Researcher: A tyrosine sits on a helix toward the C-terminal end of our target, a four helix bundle protein from Bacteroidota, and a nanobody is modelled against it.

The target sequence is MATIQSFEDLKVWQKSRILCNEIFDLITTGKFSKDFALVDQINKSSGSVMDNIAEGFGRMGNKEFINFLTYTYGSALECKSQLYRALDRKYMSKEKSEELFDLIEEIKKMTNALISYLGHSDLKGQKFKVRDNKKG

The starting nanobody is EVQLVESGGGLVQAGGSLRLSCAASGFASSNYLYTWYRQAPGKEREWVAAINSEGISDYADSVKGRFTISRDNSKNTVYLQMNSLKPEDTAVYYCNVITIIGGRRLAEYWGQGTQVTVSS

This is the structural model for those sequences.
Amino acid sequence: MATIQSFEDLKVWQKSRILCNEIFDLITTGKFSKDFALVDQINKSSGSVMDNIAEGFGRMGNKEFINFLTYTYGSALECKSQLYRALDRKYMSKEKSEELFDLIEEIKKMTNALISYLGHSDLKGQKFKVRDNKKG
Amino acid sequence: EVQLVESGGGLVQAGGSLRLSCAASGFASSNYLYTWYRQAPGKEREWVAAINSEGISDYADSVKGRFTISRDNSKNTVYLQMNSLKPEDTAVYYCNVITIIGGRRLAEYWGQGTQVTVSS
């Protein structure tokens, strides 16, 4: 049993941390490390996956948490797009790219599951109404 | 106290089926996010499938089309129907629940796991 008291307890944050470590190892070696523009872009996008979870958790409302989780989802897509460029430029093996794509897909699904739970449906345009979140 | 108990694991031949159950007790409401995770020896715990209180579900790409998550609110039980099993599905399967407590805080609960072994 565990009450989630901090963002470090969230599995999606822990998986995002693993992604950031993997990206760091990738961008600091070999040919990738010399592509300064792509290194800067992917370091920022992967960091944003992790950091937006933490920031959203720190907010008072579930609506704000959902907003930051949406940013996490977008940053994960951005990171994936940048990894395709890295793959095309031959900065990593196909096997490594598949590992990272799988990790990103896992993060995306965990994030979307949380968003859906917290907000019920994107079609309503209201993640949580103030009335729905009052005291319960 | 909130408790999750997994059952339904076992040994099955490749191509076979199993149905896992996660029985929940100690909850006052049915507003939960249920998630199945699995962990193979020497690997990180992997997200498999989730279902929310509205019945919306999603699956990892590796199990899509073979696994179905469902819930029975009358029994406070979530199921994972696993069809067309492969040796790579061998793992301990864990039930996880996320819910809101105190009106605004997330809580997370884990079951103890049930072993699934798929032989070739």

How do they meet?

Modeller: Every structure and binding effect here is computed, not measured. Numbering runs sequentially along each chain, with no antibody scheme. That tyrosine, Tyr117, meets binder Asn31 and Leu33 in CDR1 and Ile100 in CDR3. CDR3 also pairs with the target's N-terminal backbone, while framework Trp47 lies against target Glu106, Lys109 and Met110.

Researcher: What does I101L/L106D do in CDR3?

Modeller: Ile101 grazes target Thr3, while Leu106 rests on target Ile4 and shares a backbone hydrogen bond with it. Predicted affinity falls sharply, and no reliable pose emerges. Placing a charge against hydrophobic Ile4 may be costly, though neither swap is tested alone.

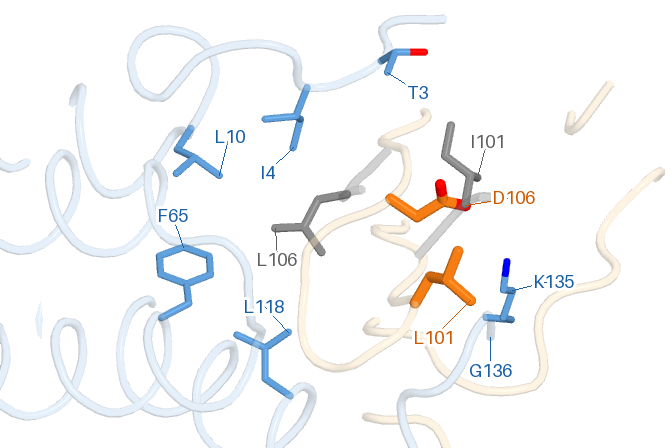
L106D/I101L on the earlier pose, with old side chains gray, new ones orange and target residues, including Thr3 and Ile4, blue. Throughout, dashed lines are the polar contacts of just the one model drawn; some don't hold up in repeat predictions, and the text doesn't count them.

Researcher: And N31L/I56L?

Modeller: Asn31 hydrogen-bonds to target Tyr117 through backbone, and CDR2's Ile56 brushes target Ser116 and His120. There is a large fall in predicted affinity. The design has no dependable placement, so blaming the lost polar amide is only a guess.

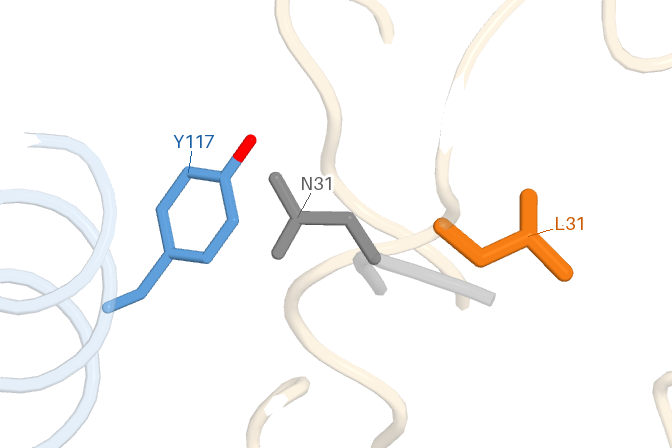
N31L beside target Tyr117.

Researcher: What about L33F/L106I?

Modeller: Leu33 nestles against target Ala113, Leu114 and Tyr117, and Leu106 against target Ile4. Predicted affinity falls steeply, leaving the contacts unresolved. Both swaps stay hydrophobic, which suggests that shape matters at one or both positions.

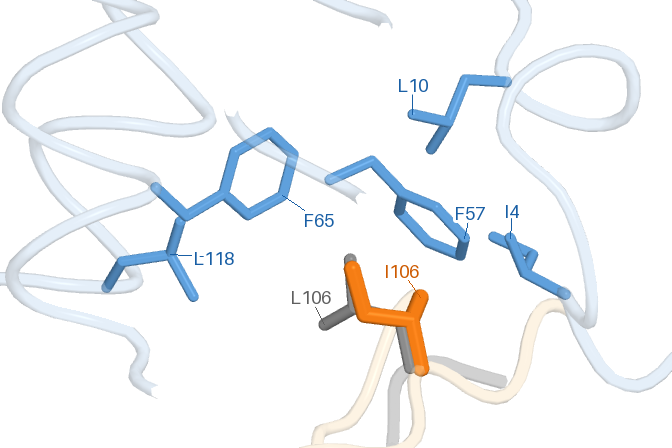
L106I overlaid near target Ile4, Leu10 and Phe65.

Researcher: How does A50R/I56T fare in CDR2?

Modeller: Ala50 lightly touches target Ala113, as Ile56 does target Ser116 and His120. Predicted affinity falls far below the start, without a trustworthy pose. Arginine may be too large for the space beside the helix.

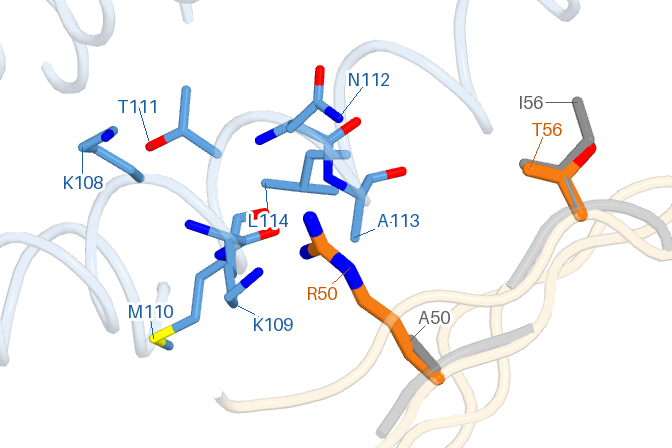
I56T/A50R overlaid near target Lys109, Asn112 and Ala113.

Researcher: And N31F/L106M?

Modeller: These replace the asparagine bonded to target Tyr117 and the leucine on target Ile4. Predicted affinity falls heavily, and the binder's position is uncertain. Both designs with a hydrophobic residue 31 do poorly, hinting at a polar preference, but each carries another swap.

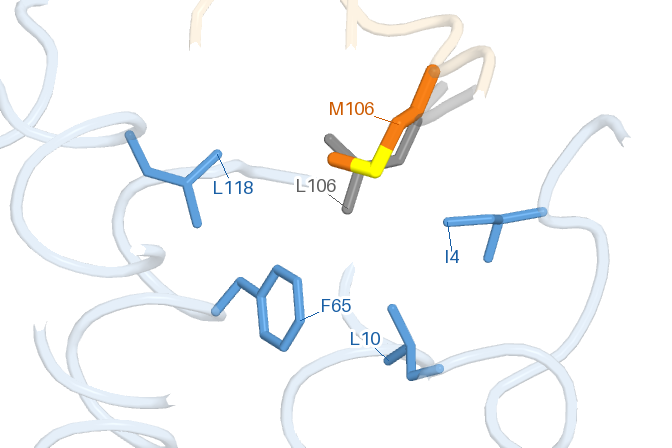
L106M overlaid near target Ile4, Phe65 and Leu118.

Researcher: What happens with Y59D/R104Y?

Modeller: CDR2's Tyr59 makes a backbone hydrogen bond with target Lys109, and CDR3's Arg104 skims target Met60 and Asn62. The result is a steep fall in predicted affinity, with no settled pose. Another acid beside binder Asp58 and Asp61 might crowd negative charge.

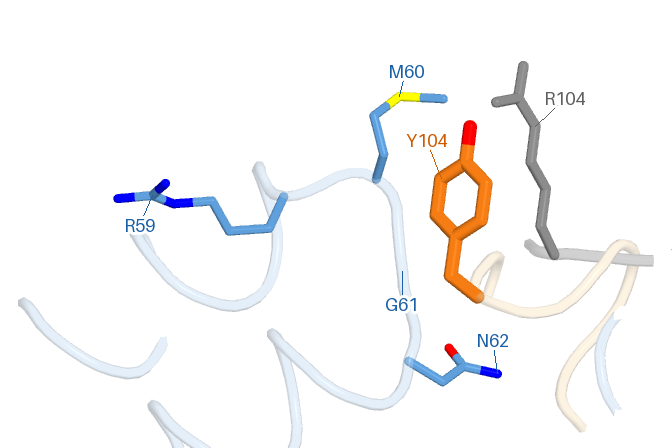
R104Y overlaid near target Met60 and Asn62.

Researcher: And D58R/G103Q?

Modeller: CDR2's Asp58 forms a salt bridge with target Lys109, while CDR3's Gly103 has no regular partner. Predicted affinity falls sharply. New contacts cannot be assigned, but reversing the charge plausibly turns attraction to that lysine into repulsion.

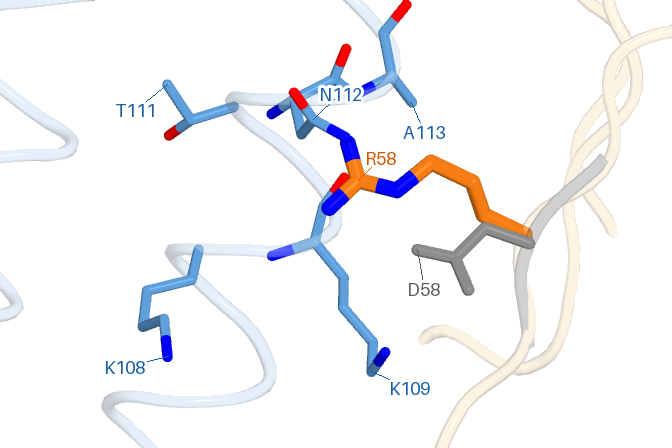
D58R overlaid near target Lys108 and Lys109.

Researcher: What comes of L33F/E54H?

Modeller: Leu33 sits on the target helix around Ala113, and CDR2's Glu54 leans on target His120. Predicted affinity falls a long way, with no clear pose. Phenylalanine at 33 now appears in two poor designs and may be too bulky, though it is never isolated.

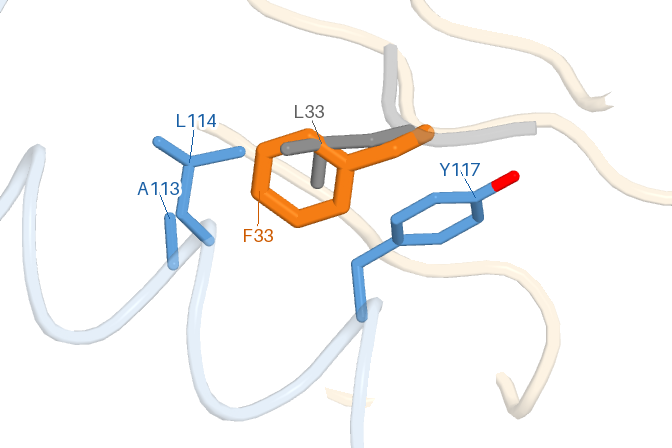
L33F overlaid near target Ala113, Leu114 and Tyr117.

Researcher: How about I98Y/I100V in CDR3?

Modeller: Ile98 just reaches target Tyr117, whereas Ile100 presses against it and makes a backbone hydrogen bond. A large fall in predicted affinity follows, and the geometry is undetermined. The new tyrosine could crowd the site, or the shorter valine could cover less of it.

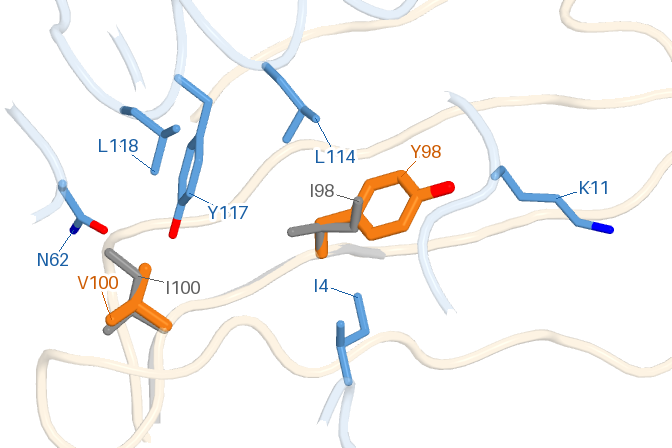
I100V/I98Y overlaid near target Leu114, Tyr117 and Leu118.

Researcher: And L33M/G103W?

Modeller: Leu33 contacts target Ala113, Leu114 and Tyr117, and Gly103 touches nothing consistently. Predicted affinity falls steeply, without a credible pose. Methionine may fit less snugly than leucine, or the loop may need glycine's flexibility.

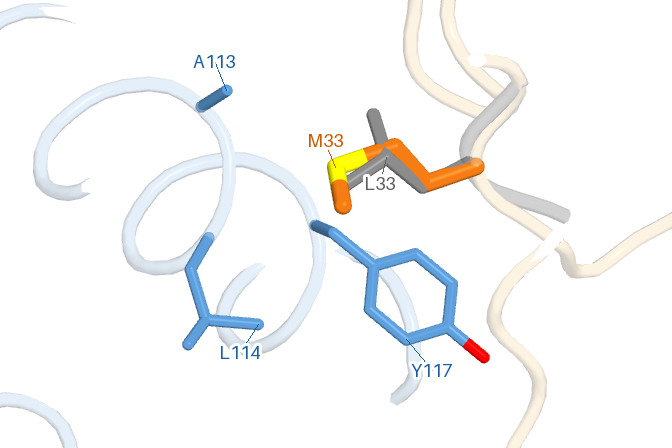
L33M beside target Ala113, Leu114 and Tyr117.

Researcher: What does N52L/G103Q give?

Modeller: CDR2's Asn52 hydrogen-bonds to target Ser116, while Gly103 lacks a lasting contact. Predicted affinity falls far, and the arrangement is unclear. Leucine's side chain cannot hydrogen-bond, but every design replacing Gly103 also does poorly, so either swap could be responsible.

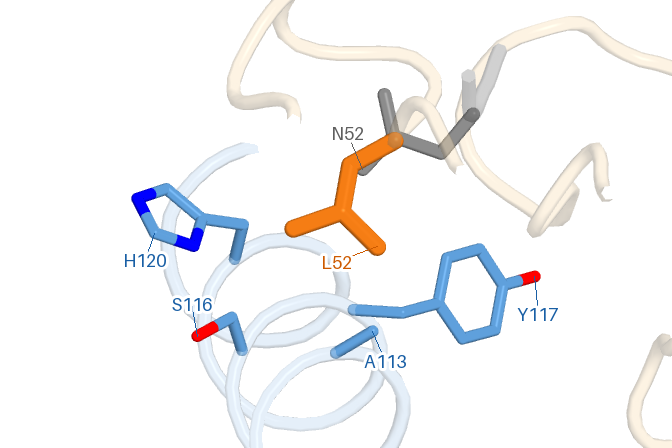
N52L beside target Ser116, Tyr117 and His120.

Researcher: And Y34M/N52T?

Modeller: CDR1's Tyr34 has no persistent target contact, and Asn52 has that bond to target Ser116. Predicted affinity rises, making this the running best, and both swaps carry forward. Thr52 lies against target Tyr117, Met34 still has no regular partner, and binder Glu108 gains a salt bridge with target Lys11. Small, polar threonine may suit this spot better than leucine, though Met34 could be helping indirectly.

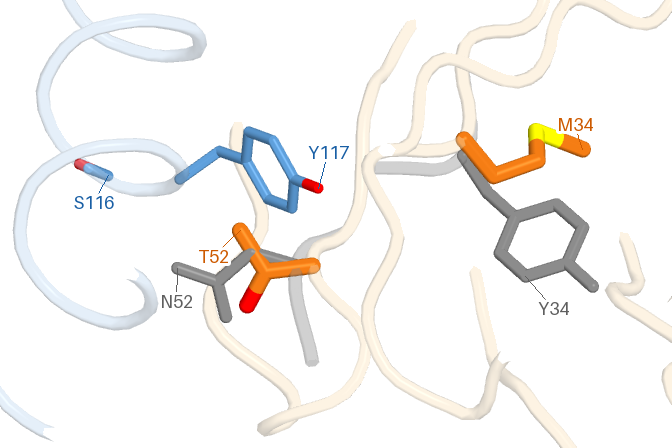
N52T/Y34M with target Ser116 and Tyr117.

Researcher: From there, what does E54L/I98V do?

Modeller: In the running best, Glu54 touches target His120 and forms a salt bridge with target Lys124, while Ile98 grazes target Leu114 and Tyr117. Predicted affinity falls sharply, with no reliable placement. Leucine cannot keep the charge pair, which may contribute.

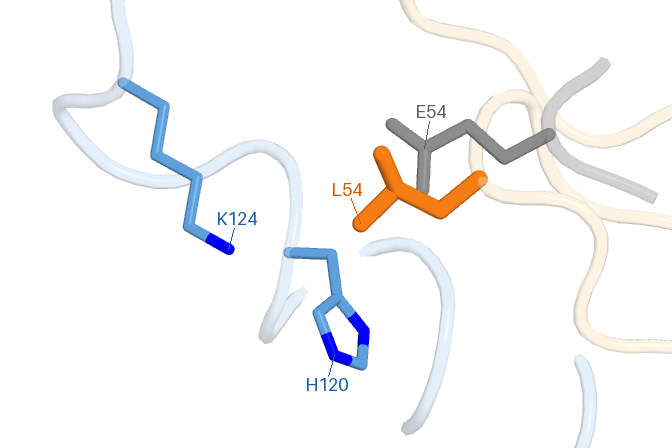
E54L beside target His120 and Lys124.

Researcher: And I56L/Y109D?

Modeller: Ile56 now rests on target His120, and CDR3's Tyr109 on target Met1. Here predicted affinity falls by a wide margin. Both new residues keep those partners, but binder Glu108 loses its salt bridge with target Lys11. The neighbouring aspartate might disturb that pairing, and it offers the methionine less hydrophobic surface.

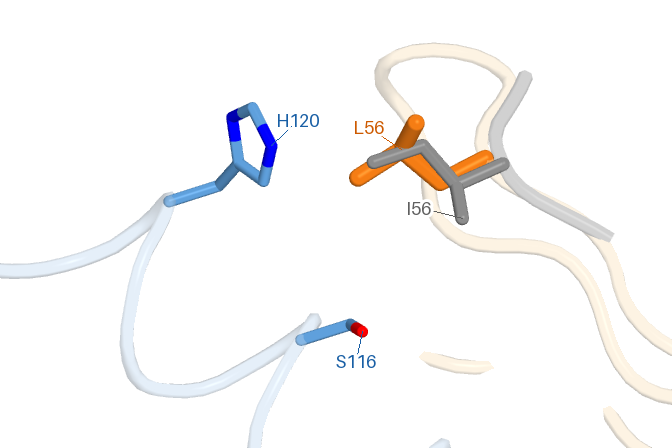
I56L beside target Ser116 and His120.

Researcher: What about E108S/Y109E?

Modeller: Glu108 touches target Ile4 besides pairing with Lys11, and Tyr109 meets target Met1. Predicted affinity falls. Ser108 keeps the Ile4 contact and bonds backbone to backbone with target Ala2. Glu109 stays on Met1, joined by binder Val2, Thr99 and Ala107. These additions apparently do not make up for losing the salt bridge, the aromatic ring, or both.

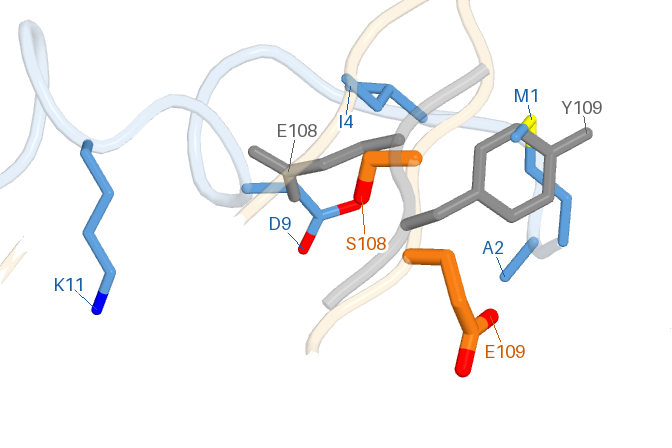
E108S/Y109E beside target Met1, Ala2, Ile4 and Lys11.

Researcher: And L33V/I56K?

Modeller: Leu33 occupies the patch formed by target Ala113, Leu114 and Tyr117, with Ile56 on target His120. The fall in predicted affinity is large, and no pose is convincing. Larger, smaller and more flexible replacements at 33 all accompany losses, suggesting a close fit for leucine, although Lys56 could also hurt.

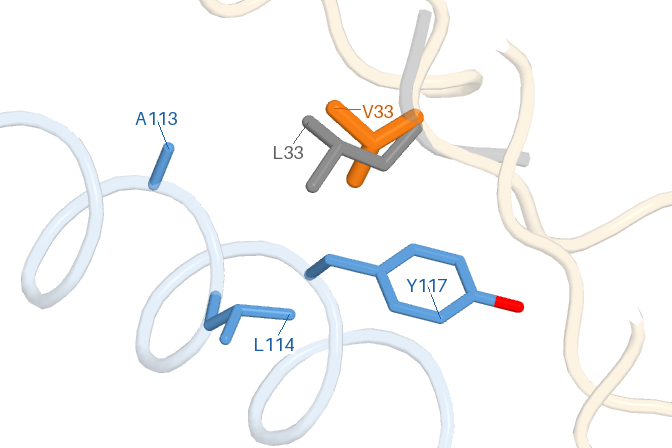
L33V overlaid near target Ala113, Leu114 and Tyr117.

Researcher: How does Y32I/G102R turn out?

Modeller: CDR1's Tyr32 brushes target Tyr117, and CDR3's Gly102 has no stable contact. Predicted affinity falls steeply. There are no dependable contacts to explain it, though arginine might restrict a turn that glycine allows.

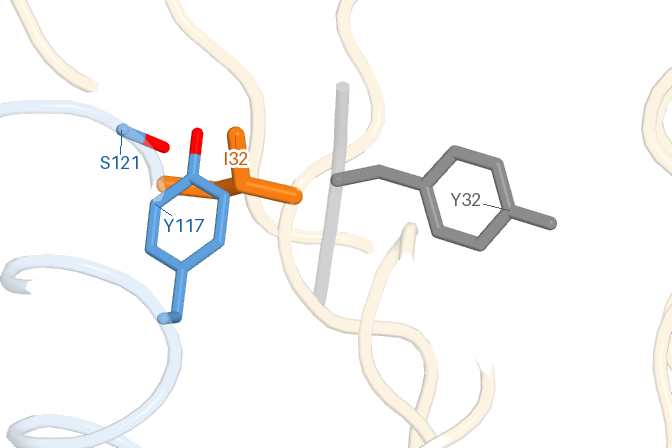
Y32I overlaid near target Tyr117 and Ser121.

Researcher: And Y32L/I100L?

Modeller: Tyr32 only skims target Tyr117, while Ile100 lies against it with a backbone hydrogen bond. Predicted affinity rises, and this becomes the running best. Leu100 keeps both interactions and also reaches target Leu118. Leu32 remains peripheral, and binder Thr52 loses its Tyr117 contact. Leucine's different branching at 100 may cover the hydrophobic surface better, but the credit cannot be divided between the swaps.

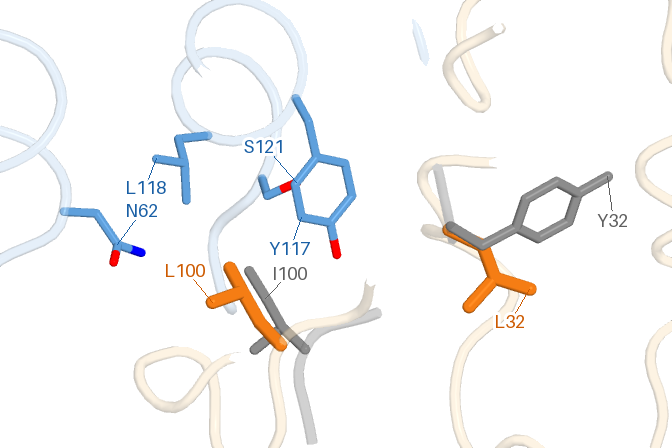
I100L/Y32L beside target Tyr117, Leu118 and Ser121.

Researcher: Which design is best overall?

Modeller: The one carrying Y32L/Y34M/N52T/I100L. Its predicted affinity is far above the start's, and its interface is modelled with moderate confidence.

Its sequence is EVQLVESGGGLVQAGGSLRLSCAASGFASSNLLMTWYRQAPGKEREWVAAITSEGISDYADSVKGRFTISRDNSKNTVYLQMNSLKPEDTAVYYCNVITLIGGRRLAEYWGQGTQVTVSS

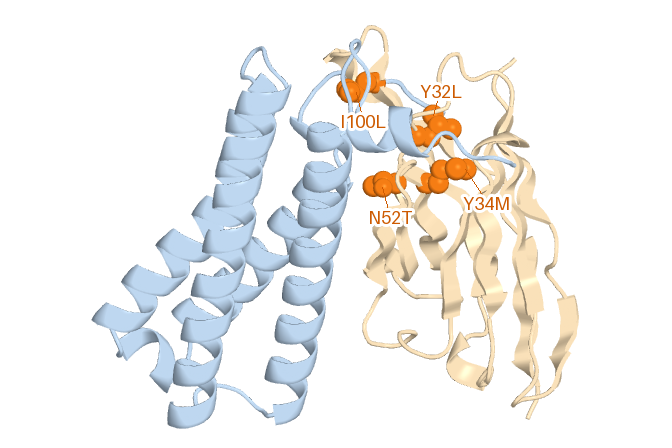
The whole final complex, with the target pale blue, the binder pale orange and side chains that differ from the start as orange spheres.

Researcher: What does this target want from a binder?

Modeller: The predictions favor closely fitted leucines around target Tyr117, with binder Leu33 also meeting Ala113 and binder Leu100 reaching Leu118. At the rim, they favor polar Asn31, bonded to target Tyr117 and Ser121, small Thr52 against target Ser116, and Glu54 and Ile56 against target His120.

Further along the helix, binder Trp47 supplies a broad aromatic surface over target Met110, while binder Asp58 and Asp61 pair with target Lys109. At the target's N-terminus, the favored CDR3 makes backbone bonds to Ala2 and Ile4, and offers Leu106 to Ile4, acidic Glu108 to Lys11 and aromatic Tyr109 to Met1.

On the binder, the predictions disfavor bulk at 33 or 50, a positive charge at 58, acids at 106 or 109, losing Glu54 or Glu108, and replacing Gly102 or Gly103. Since the swaps all come in pairs, each single-position preference remains an inference.